The target was a DUF4286 family protein from Sphingobacterium.

Target sequence: MYLYNISIIVDDENHQQLINWVKTTWLSKVENEVNFLKMLDTPHEGWTYCVQIITDNKQAIHSFQKDHVSLLQEHIALNYLEKAFIFDSIMEYIVGSSESN

Starting nanobody (VHH) sequence: EVQLVESGGGLVKPGGSLRLSCAASGFTISSALMAWFRQAPGKEREFVSAIRRDGSLKYVDSVKGRFTISRDNAKNSLYLQMNSLRAEDTAVYYCAALRYDDDIGRYQFYWGQGTLVTVSS

The predicted pose of the binder on its target:
């Protein structure tokens, strides 16, 4: 089982506009079940939001990157240059782990 | 190594024309969104034009009808034909590529060094 996380980091002046577009335009085209989260208590300036998918199929993550993440990156590159960024991670669940980290 | 090298900037009078070129190496330009950005003195870098992997085009409204983006896949090069130039077009113009890097599994932004365009009487 895999977790794919996208972190969207955006400055104070632009976060509401970008997140509204993410919710109303970008996510509306995504067929995958996603979690959309706001990161709390960050030590840095700006706002961090997360979009996550959980799947057993790693190839579905690569398809999601090509079909959807590319469009999110395009939108940020064209409209939020140096004001917003994304970072992503593909993570695998560790079976039998007793730690809650 | 991915590299983008811009050329073709210069001094031109209002109403004049310039053609910018961007030679790409280390990747195939048809595999990426290719774009032009510009930065005027004391201003933030702003979007000018893009050509997507599928060949569809985008322009900022202020340049629509005056600028034409194109690519030559055989030469692995991006172009910006700039016509009817105005003083407000004065800026450093940057070639940019948004591409997926299979080695690290992520999209990355790659920038050229820029080429200066000055539109002056």
């Amino acid at each position: 089982m895999y977790l794919y996380n996208i972190s969207i980091i955006v400055d104070d002046e632009n976060h509401q506009q970008l997140i509204n577009w993410v919710k109303t335009t970008w996510l509306s085209k995504v067929e995958n079940e996603v979690n959309f989260l706001k990161m709390l208590d960050t030590p840095h300036e700006g706002w961090t939001y997360c979009v996550q998918i959980i799947t057993d199929n790693k190839q579905a993550i690569h398809s999601f990157q090509k079909d959807h993440v590319s469009l999110l990156q395009e939108h940020i590159a064209l409209n939020y240059l140096e004001k917003a960024f994304i970072f992503d991670s593909i993570m695998e669940y560790i079976v039998g782990s007793s730690e809650s980290n | 190594e991915v590299q983008l090298v811009e050329s073709g900037g210069g001094l031109v009078k209002p109403g004049g024309s310039l053609r910018l070129s961007c030679a790409a190496s280390g990747f195939t330009i048809s595999s990426a969104l290719m774009a032009w950005f510009r930065q005027a003195p004391g201003k933030e870098r702003e979007f000018v034009s893009a050509i997507r992997r599928d060949g569809s085009l985008k322009y900022v409204d202020s340049v629509k009808g005056r600028f034409t983006i194109s690519r030559d896949n055989a030469k692995n090069s991006l172009y910006l034909q700039m016509n009817s130039l105005r003083a407000e077009d004065t800026a450093v113009y940057y070639c940019a590529a948004l591409r997926y890097d299979d080695d690290i599994g992520r999209y990355q932004f790659y920038w050229g060094q820029g080429t200066l365009v000055t539109v002056s009487s």

All structures were computer models, and all effects on binding were predicted from them rather than measured.

## Step 1: L33G

The binder's L33, in CDR1, rested against target E74. With glycine in its place, the design scored far below the starting template. The variant could not be placed reliably on the target, so its contacts were unknown, but removing the side chain probably took away an important support.

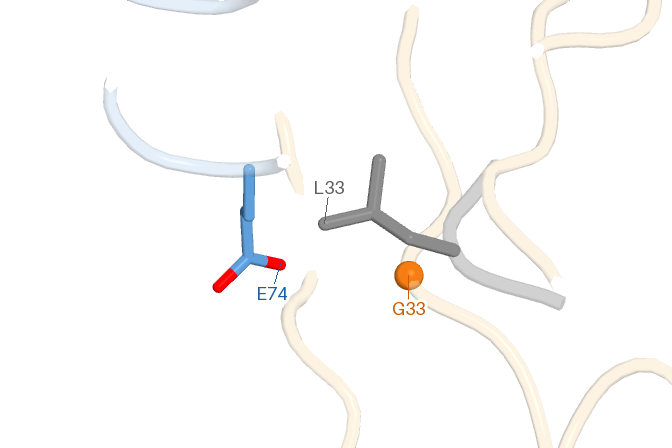
L33G beside target E74, with the old side chain in gray, the new residue in orange and target residues in blue. Here and below, any dashes link polar atoms that lie close in one sampled model; the text counts only contacts that most of the models share.

## Step 2: Y107T

In CDR3, Y107 lay against S70 and Q73 on a target helix. Its substitution by threonine increased predicted affinity, and the variant became the template. T107 still touched Q73 and now hydrogen-bonded to it. Binder Y100 and D102 both reached target K66, the latter through a salt bridge, and binder R53 replaced R52 as the charged partner of target E74. The shorter side chain may have let the loop settle closer.

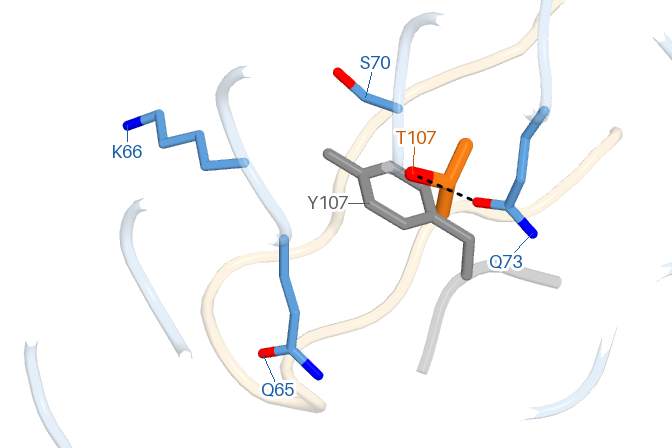
Y107T with target Q65, K66, S70 and Q73.

## Step 3: L33N

Asparagine replaced binder L33, which in the new template touched both E74 and L78 of the target. Predicted affinity decreased sharply, and no dependable binding arrangement emerged. Asparagine is close to leucine in size but polar, which suggested that the position needed hydrophobic character as well as bulk.

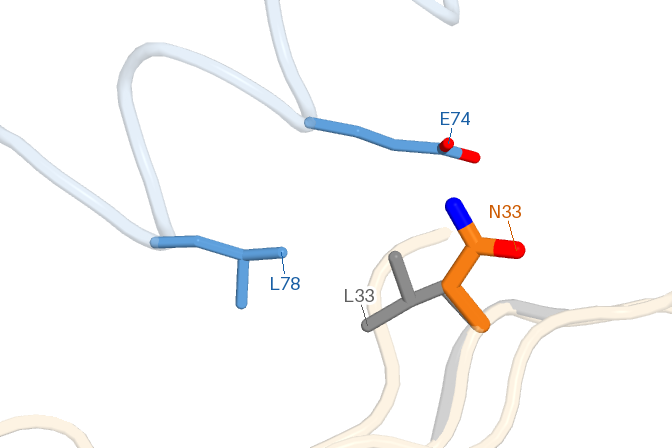
L33N, with the variant laid onto the template's pose beside target E74 and L78.

## Step 4: L33R

The same leucine, in contact with target E74 and L78, was changed to arginine. This substitution was computed to be unfavorable. The nanobody adopted a different pose, in which R33 lay against target E31 and formed a salt bridge with it. Although E74 offered an opposite charge, the original site apparently did not accommodate a long, charged side chain.

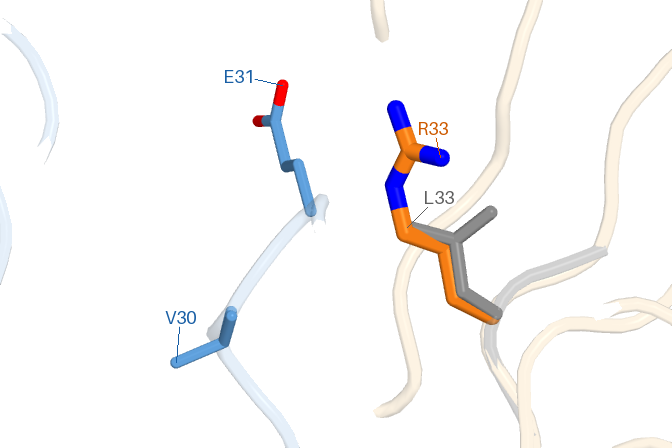
L33R near target V30 and E31, with the template binder laid onto the new pose.

## Step 5: L33F

Phenylalanine brought an aromatic ring to the spot where binder L33 met target E74 and L78. The variant scored below the template. F33 touched only E74, binder A50 lost contact with target L78, and binder T107 lost its hydrogen bond to target Q73. The salt bridge to E74 passed back from binder R53 to R52, while binder F37 reached target A77. Hydrophobicity alone seemed insufficient, perhaps because the rigid ring displaced its neighbors.

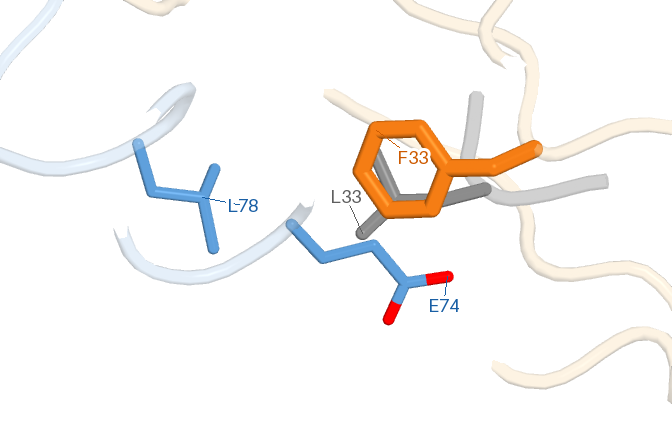
L33F with target E74 and L78.

## Step 6: F109L

F109, in CDR3, sat against target A77 and was replaced by leucine. The design scored above the template and took its place, carrying Y107T+F109L. L109 itself only grazed target L81, but binder F37 gained contact with target L78, and binder L98 with target A77. The benefit was therefore probably indirect, with the smaller residue leaving room for other hydrophobic side chains to close on the helix.

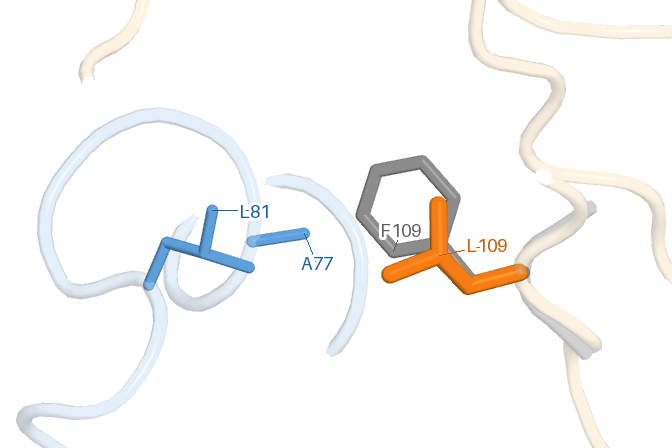
F109L with target A77 and L81.

## Step 7: T107Q

Binder T107 now lay against target Q73 and hydrogen-bonded to it through both backbone and side chain. Substituting glutamine decreased predicted affinity. Q107 touched target S70 and Q73, but traded those bonds for one to the backbone of S70. Binder L98 and Y100 also lost their packing against target A77 and Q65, respectively. Glutamine, like the original tyrosine, was probably too long for a close approach.

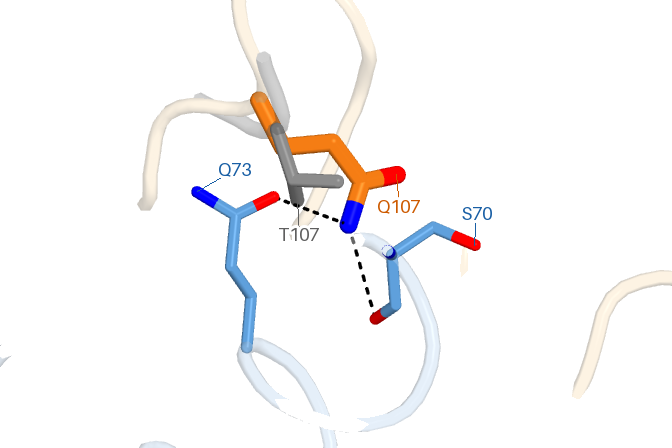
T107Q with target S70 and Q73.

## Step 8: Y100F

The ring of Y100, in CDR3, leaned on target Q65 and K66. Removing its hydroxyl was computed to be favorable, and the template became Y100F+Y107T+F109L. F100 kept the same partners, so the contacts did not explain the gain. One possibility was that the hydroxyl had been partly shielded from water without a hydrogen bond to compensate.

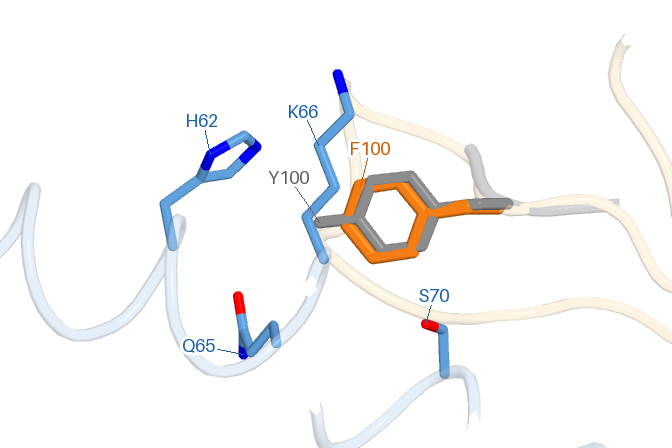
Y100F with target H62, Q65, K66 and S70.

## Step 9: G105E

Glutamate replaced G105, a CDR3 residue whose backbone hydrogen-bonded to target Q65. The result scored far below the template. E105 touched target H62 and hydrogen-bonded to it, but the bond to Q65 disappeared, as did the backbone bond from binder T107 to target Q73. Glycine probably permitted a loop shape or a closeness that glutamate could not match.

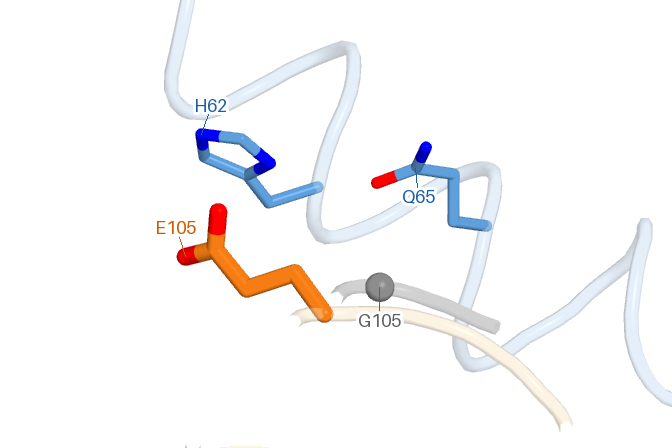
G105E with target H62 and Q65.

## Step 10: T107S

Binder T107, packed against and hydrogen-bonded to target Q73, was trimmed to serine. Predicted affinity was essentially unchanged, and the template kept threonine. S107 preserved the same interactions with Q73. Among the shifts elsewhere, binder L98 moved from target A77 to Q73, and binder R53 gained a hydrogen bond to target S70. A hydroxyl on a short side chain thus seemed to matter more than threonine's methyl group.

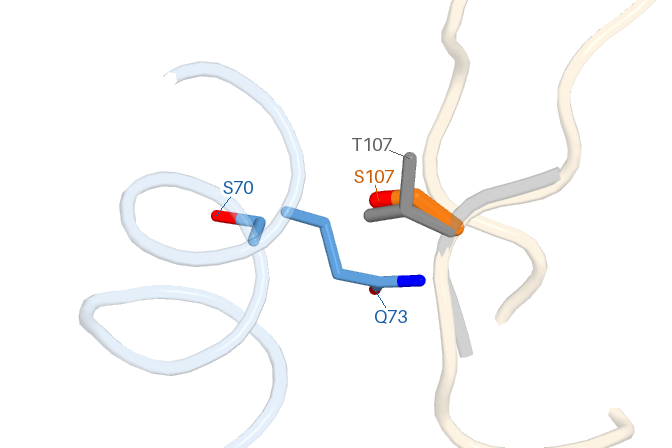
T107S with target S70 and Q73.

## Step 11: L98D

In CDR3, L98 covered target E74 and A77. Its substitution by aspartate was computed to be strongly unfavorable. D98 made only marginal contact with target Q73 and E74, and binder A50 parted from target L78, although binder R52 gained a salt bridge to E74. The likely cost was twofold: hydrophobic packing was lost, and a negative charge was placed beside the target's glutamate.

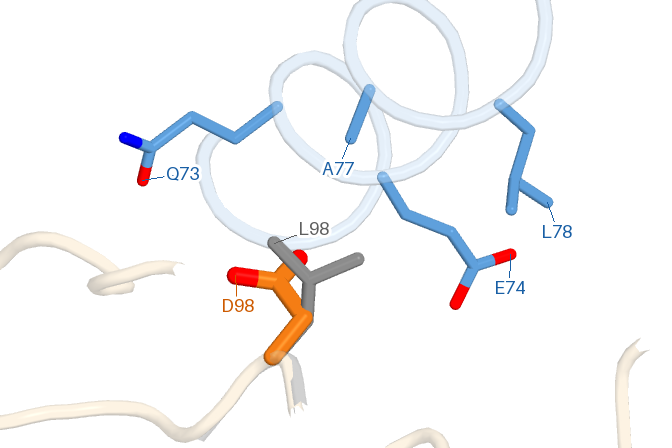
L98D with target Q73, E74, A77 and L78.

## Step 12: F100W

Tryptophan took the place of binder F100, which rested on target Q65 and K66. Predicted affinity decreased. W100 touched both residues, but the backbone hydrogen bond from binder G105 to Q65 was lost. The larger ring system may have nudged the rest of the loop out of position.

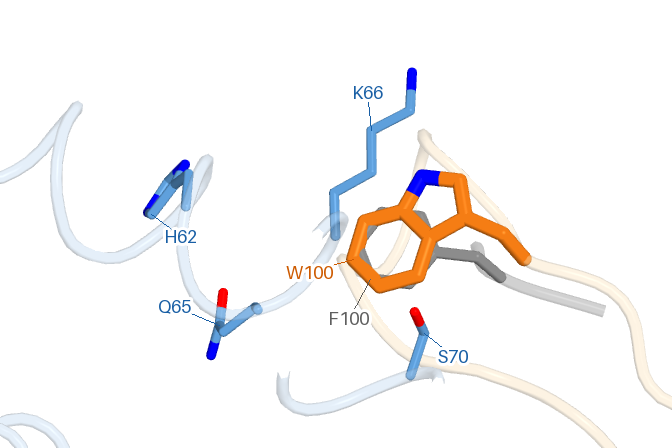
F100W with target H62, Q65, K66 and S70.

## Step 13: L33W

Binder L33, still against target E74 and L78, was exchanged for tryptophan. The design scored far below the template. W33 kept both partners, reached target A77 and hydrogen-bonded to E74. Around it, however, binder F37 and A50 lost target L78, and binder K58 shifted onto L78, giving up its hydrogen bond to target N79. The bulky indole seemed to gain its own contacts at the expense of the surrounding fit.

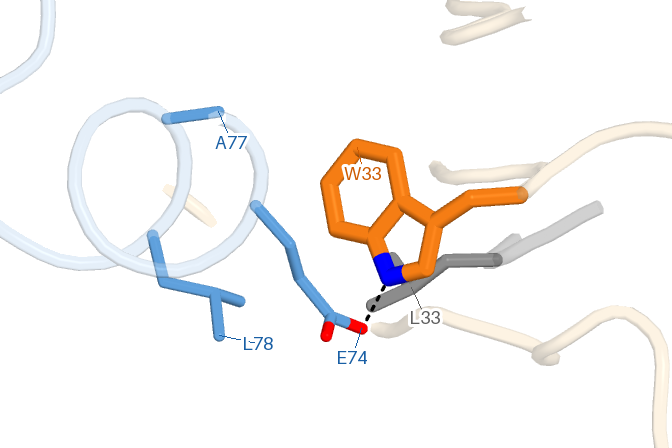
L33W with target E74, A77 and L78.

## Step 14: F100L

Leucine was substituted for binder F100, whose ring spanned target Q65 and K66. A large decrease in predicted affinity followed. L100 reached only K66, and both the salt bridge from binder D102 to K66 and the backbone bond from binder G105 to Q65 were lost. Together with the tyrosine and tryptophan results, this suggested that a plain phenyl ring best braced this part of CDR3.

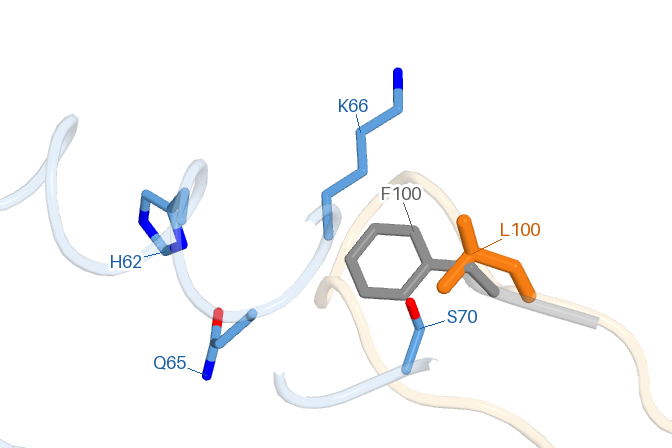
F100L with target H62, Q65, K66 and S70.

## Step 15: A50I

The methyl group of A50, in CDR2, touched target L78. Enlarging the residue to isoleucine was computed to be highly unfavorable. I50 still met L78, but binder L33 no longer did. Binder K58 lost its hydrogen bond to target N79, and binder L98 its contact with target A77. The branched side chain probably acted as a wedge between closely fitted surfaces.

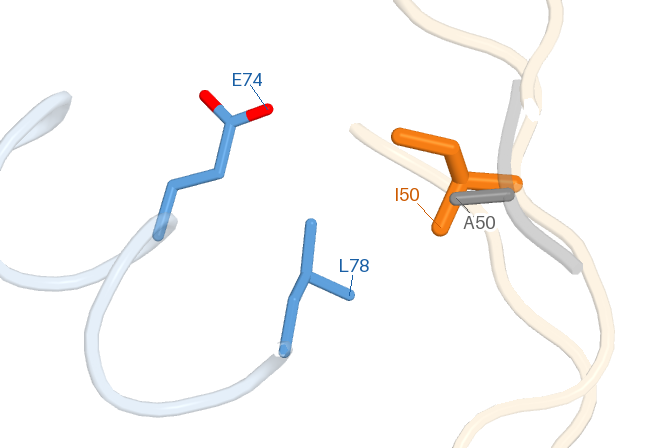
A50I with target E74 and L78.

## Step 16: R106K

R106, in CDR3, formed a salt bridge with D88 on a target strand. With lysine there, the design scored about level with the template, which retained arginine. K106 made the same bridge, and binder D102 picked up packing against target H62. Either positively charged group appeared adequate for this pairing.

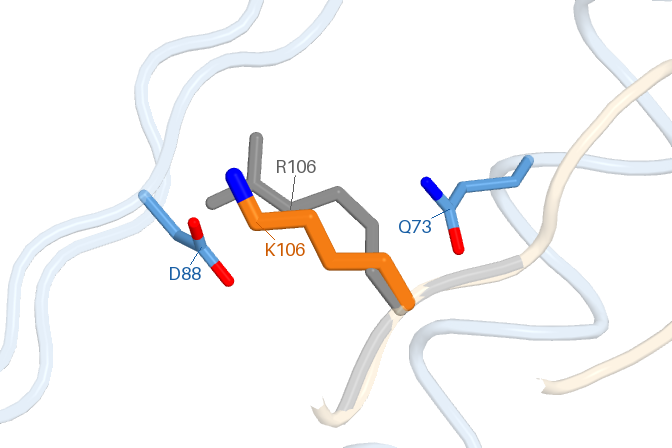
R106K with target Q73 and D88.

## Step 17: L33Y

Tyrosine replaced binder L33 at its contact with target E74 and L78. Predicted affinity decreased steeply. Y33 touched both residues and binder R52 gained a salt bridge to E74, but binder A50 lost target L78 and binder K58 lost its hydrogen bond to target N79. As with phenylalanine and tryptophan, the ring probably crowded the neighboring CDR2 away from the helix.

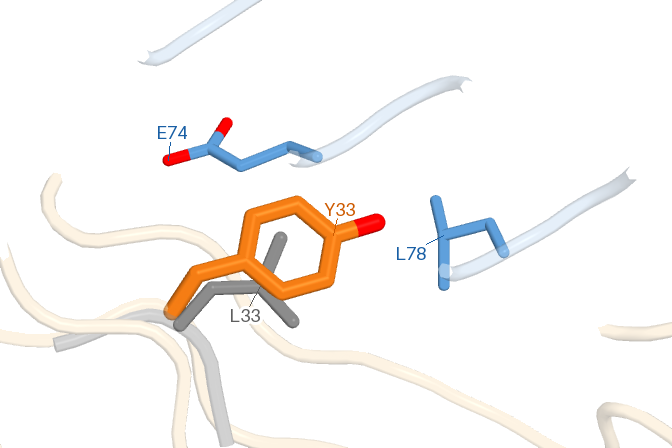
L33Y with target E74 and L78.

## The resulting design

The best design carried Y100F+Y107T+F109L, all in CDR3. It scored far above the starting nanobody, and its interface was predicted with confidence.

Final sequence: EVQLVESGGGLVKPGGSLRLSCAASGFTISSALMAWFRQAPGKEREFVSAIRRDGSLKYVDSVKGRFTISRDNAKNSLYLQMNSLRAEDTAVYYCAALRFDDDIGRTQLYWGQGTLVTVSS

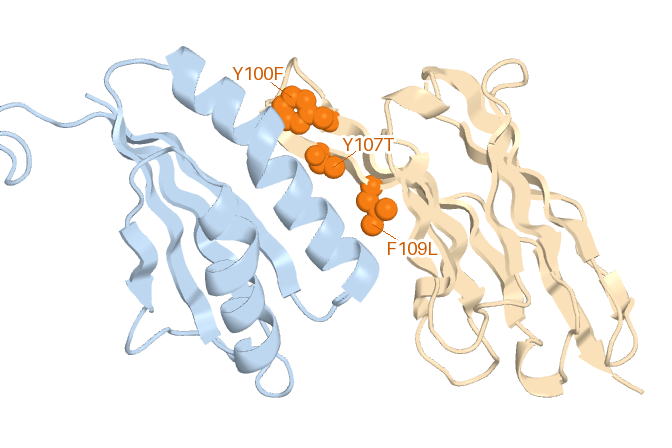
The final complex, with the target in pale blue, the binder in pale orange and the side chains of Y100F+Y107T+F109L as orange spheres.

## What the predictions favored

The predictions favored a closely fitted hydrophobic surface over target E74, A77, L78 and L81. On the binder, this meant leucine at 33 and 98, a small alanine at 50, and leucine rather than phenylalanine at 109. Framework residues F37, R45, F47 and W111 completed the patch, while binder R53 paired with target E74 and binder K58 hydrogen-bonded to target N79, although none of these was varied.

Along target H62, Q65, K66 and Q73, the models preferred a CDR3 that could hydrogen-bond through its backbone. That went with phenylalanine at binder position 100, glycine at 105, and threonine or serine at 107. Binder D102 engaged target H62 and K66, and either arginine or lysine at 106 complemented target D88.

The substitutions to avoid were glycine, polar or aromatic residues at binder position 33, an acid at 98 or 105, added bulk at 50, long side chains at 107, and leucine or tryptophan at 100. New contacts made by a larger residue did not raise predicted affinity when its neighbors lost theirs.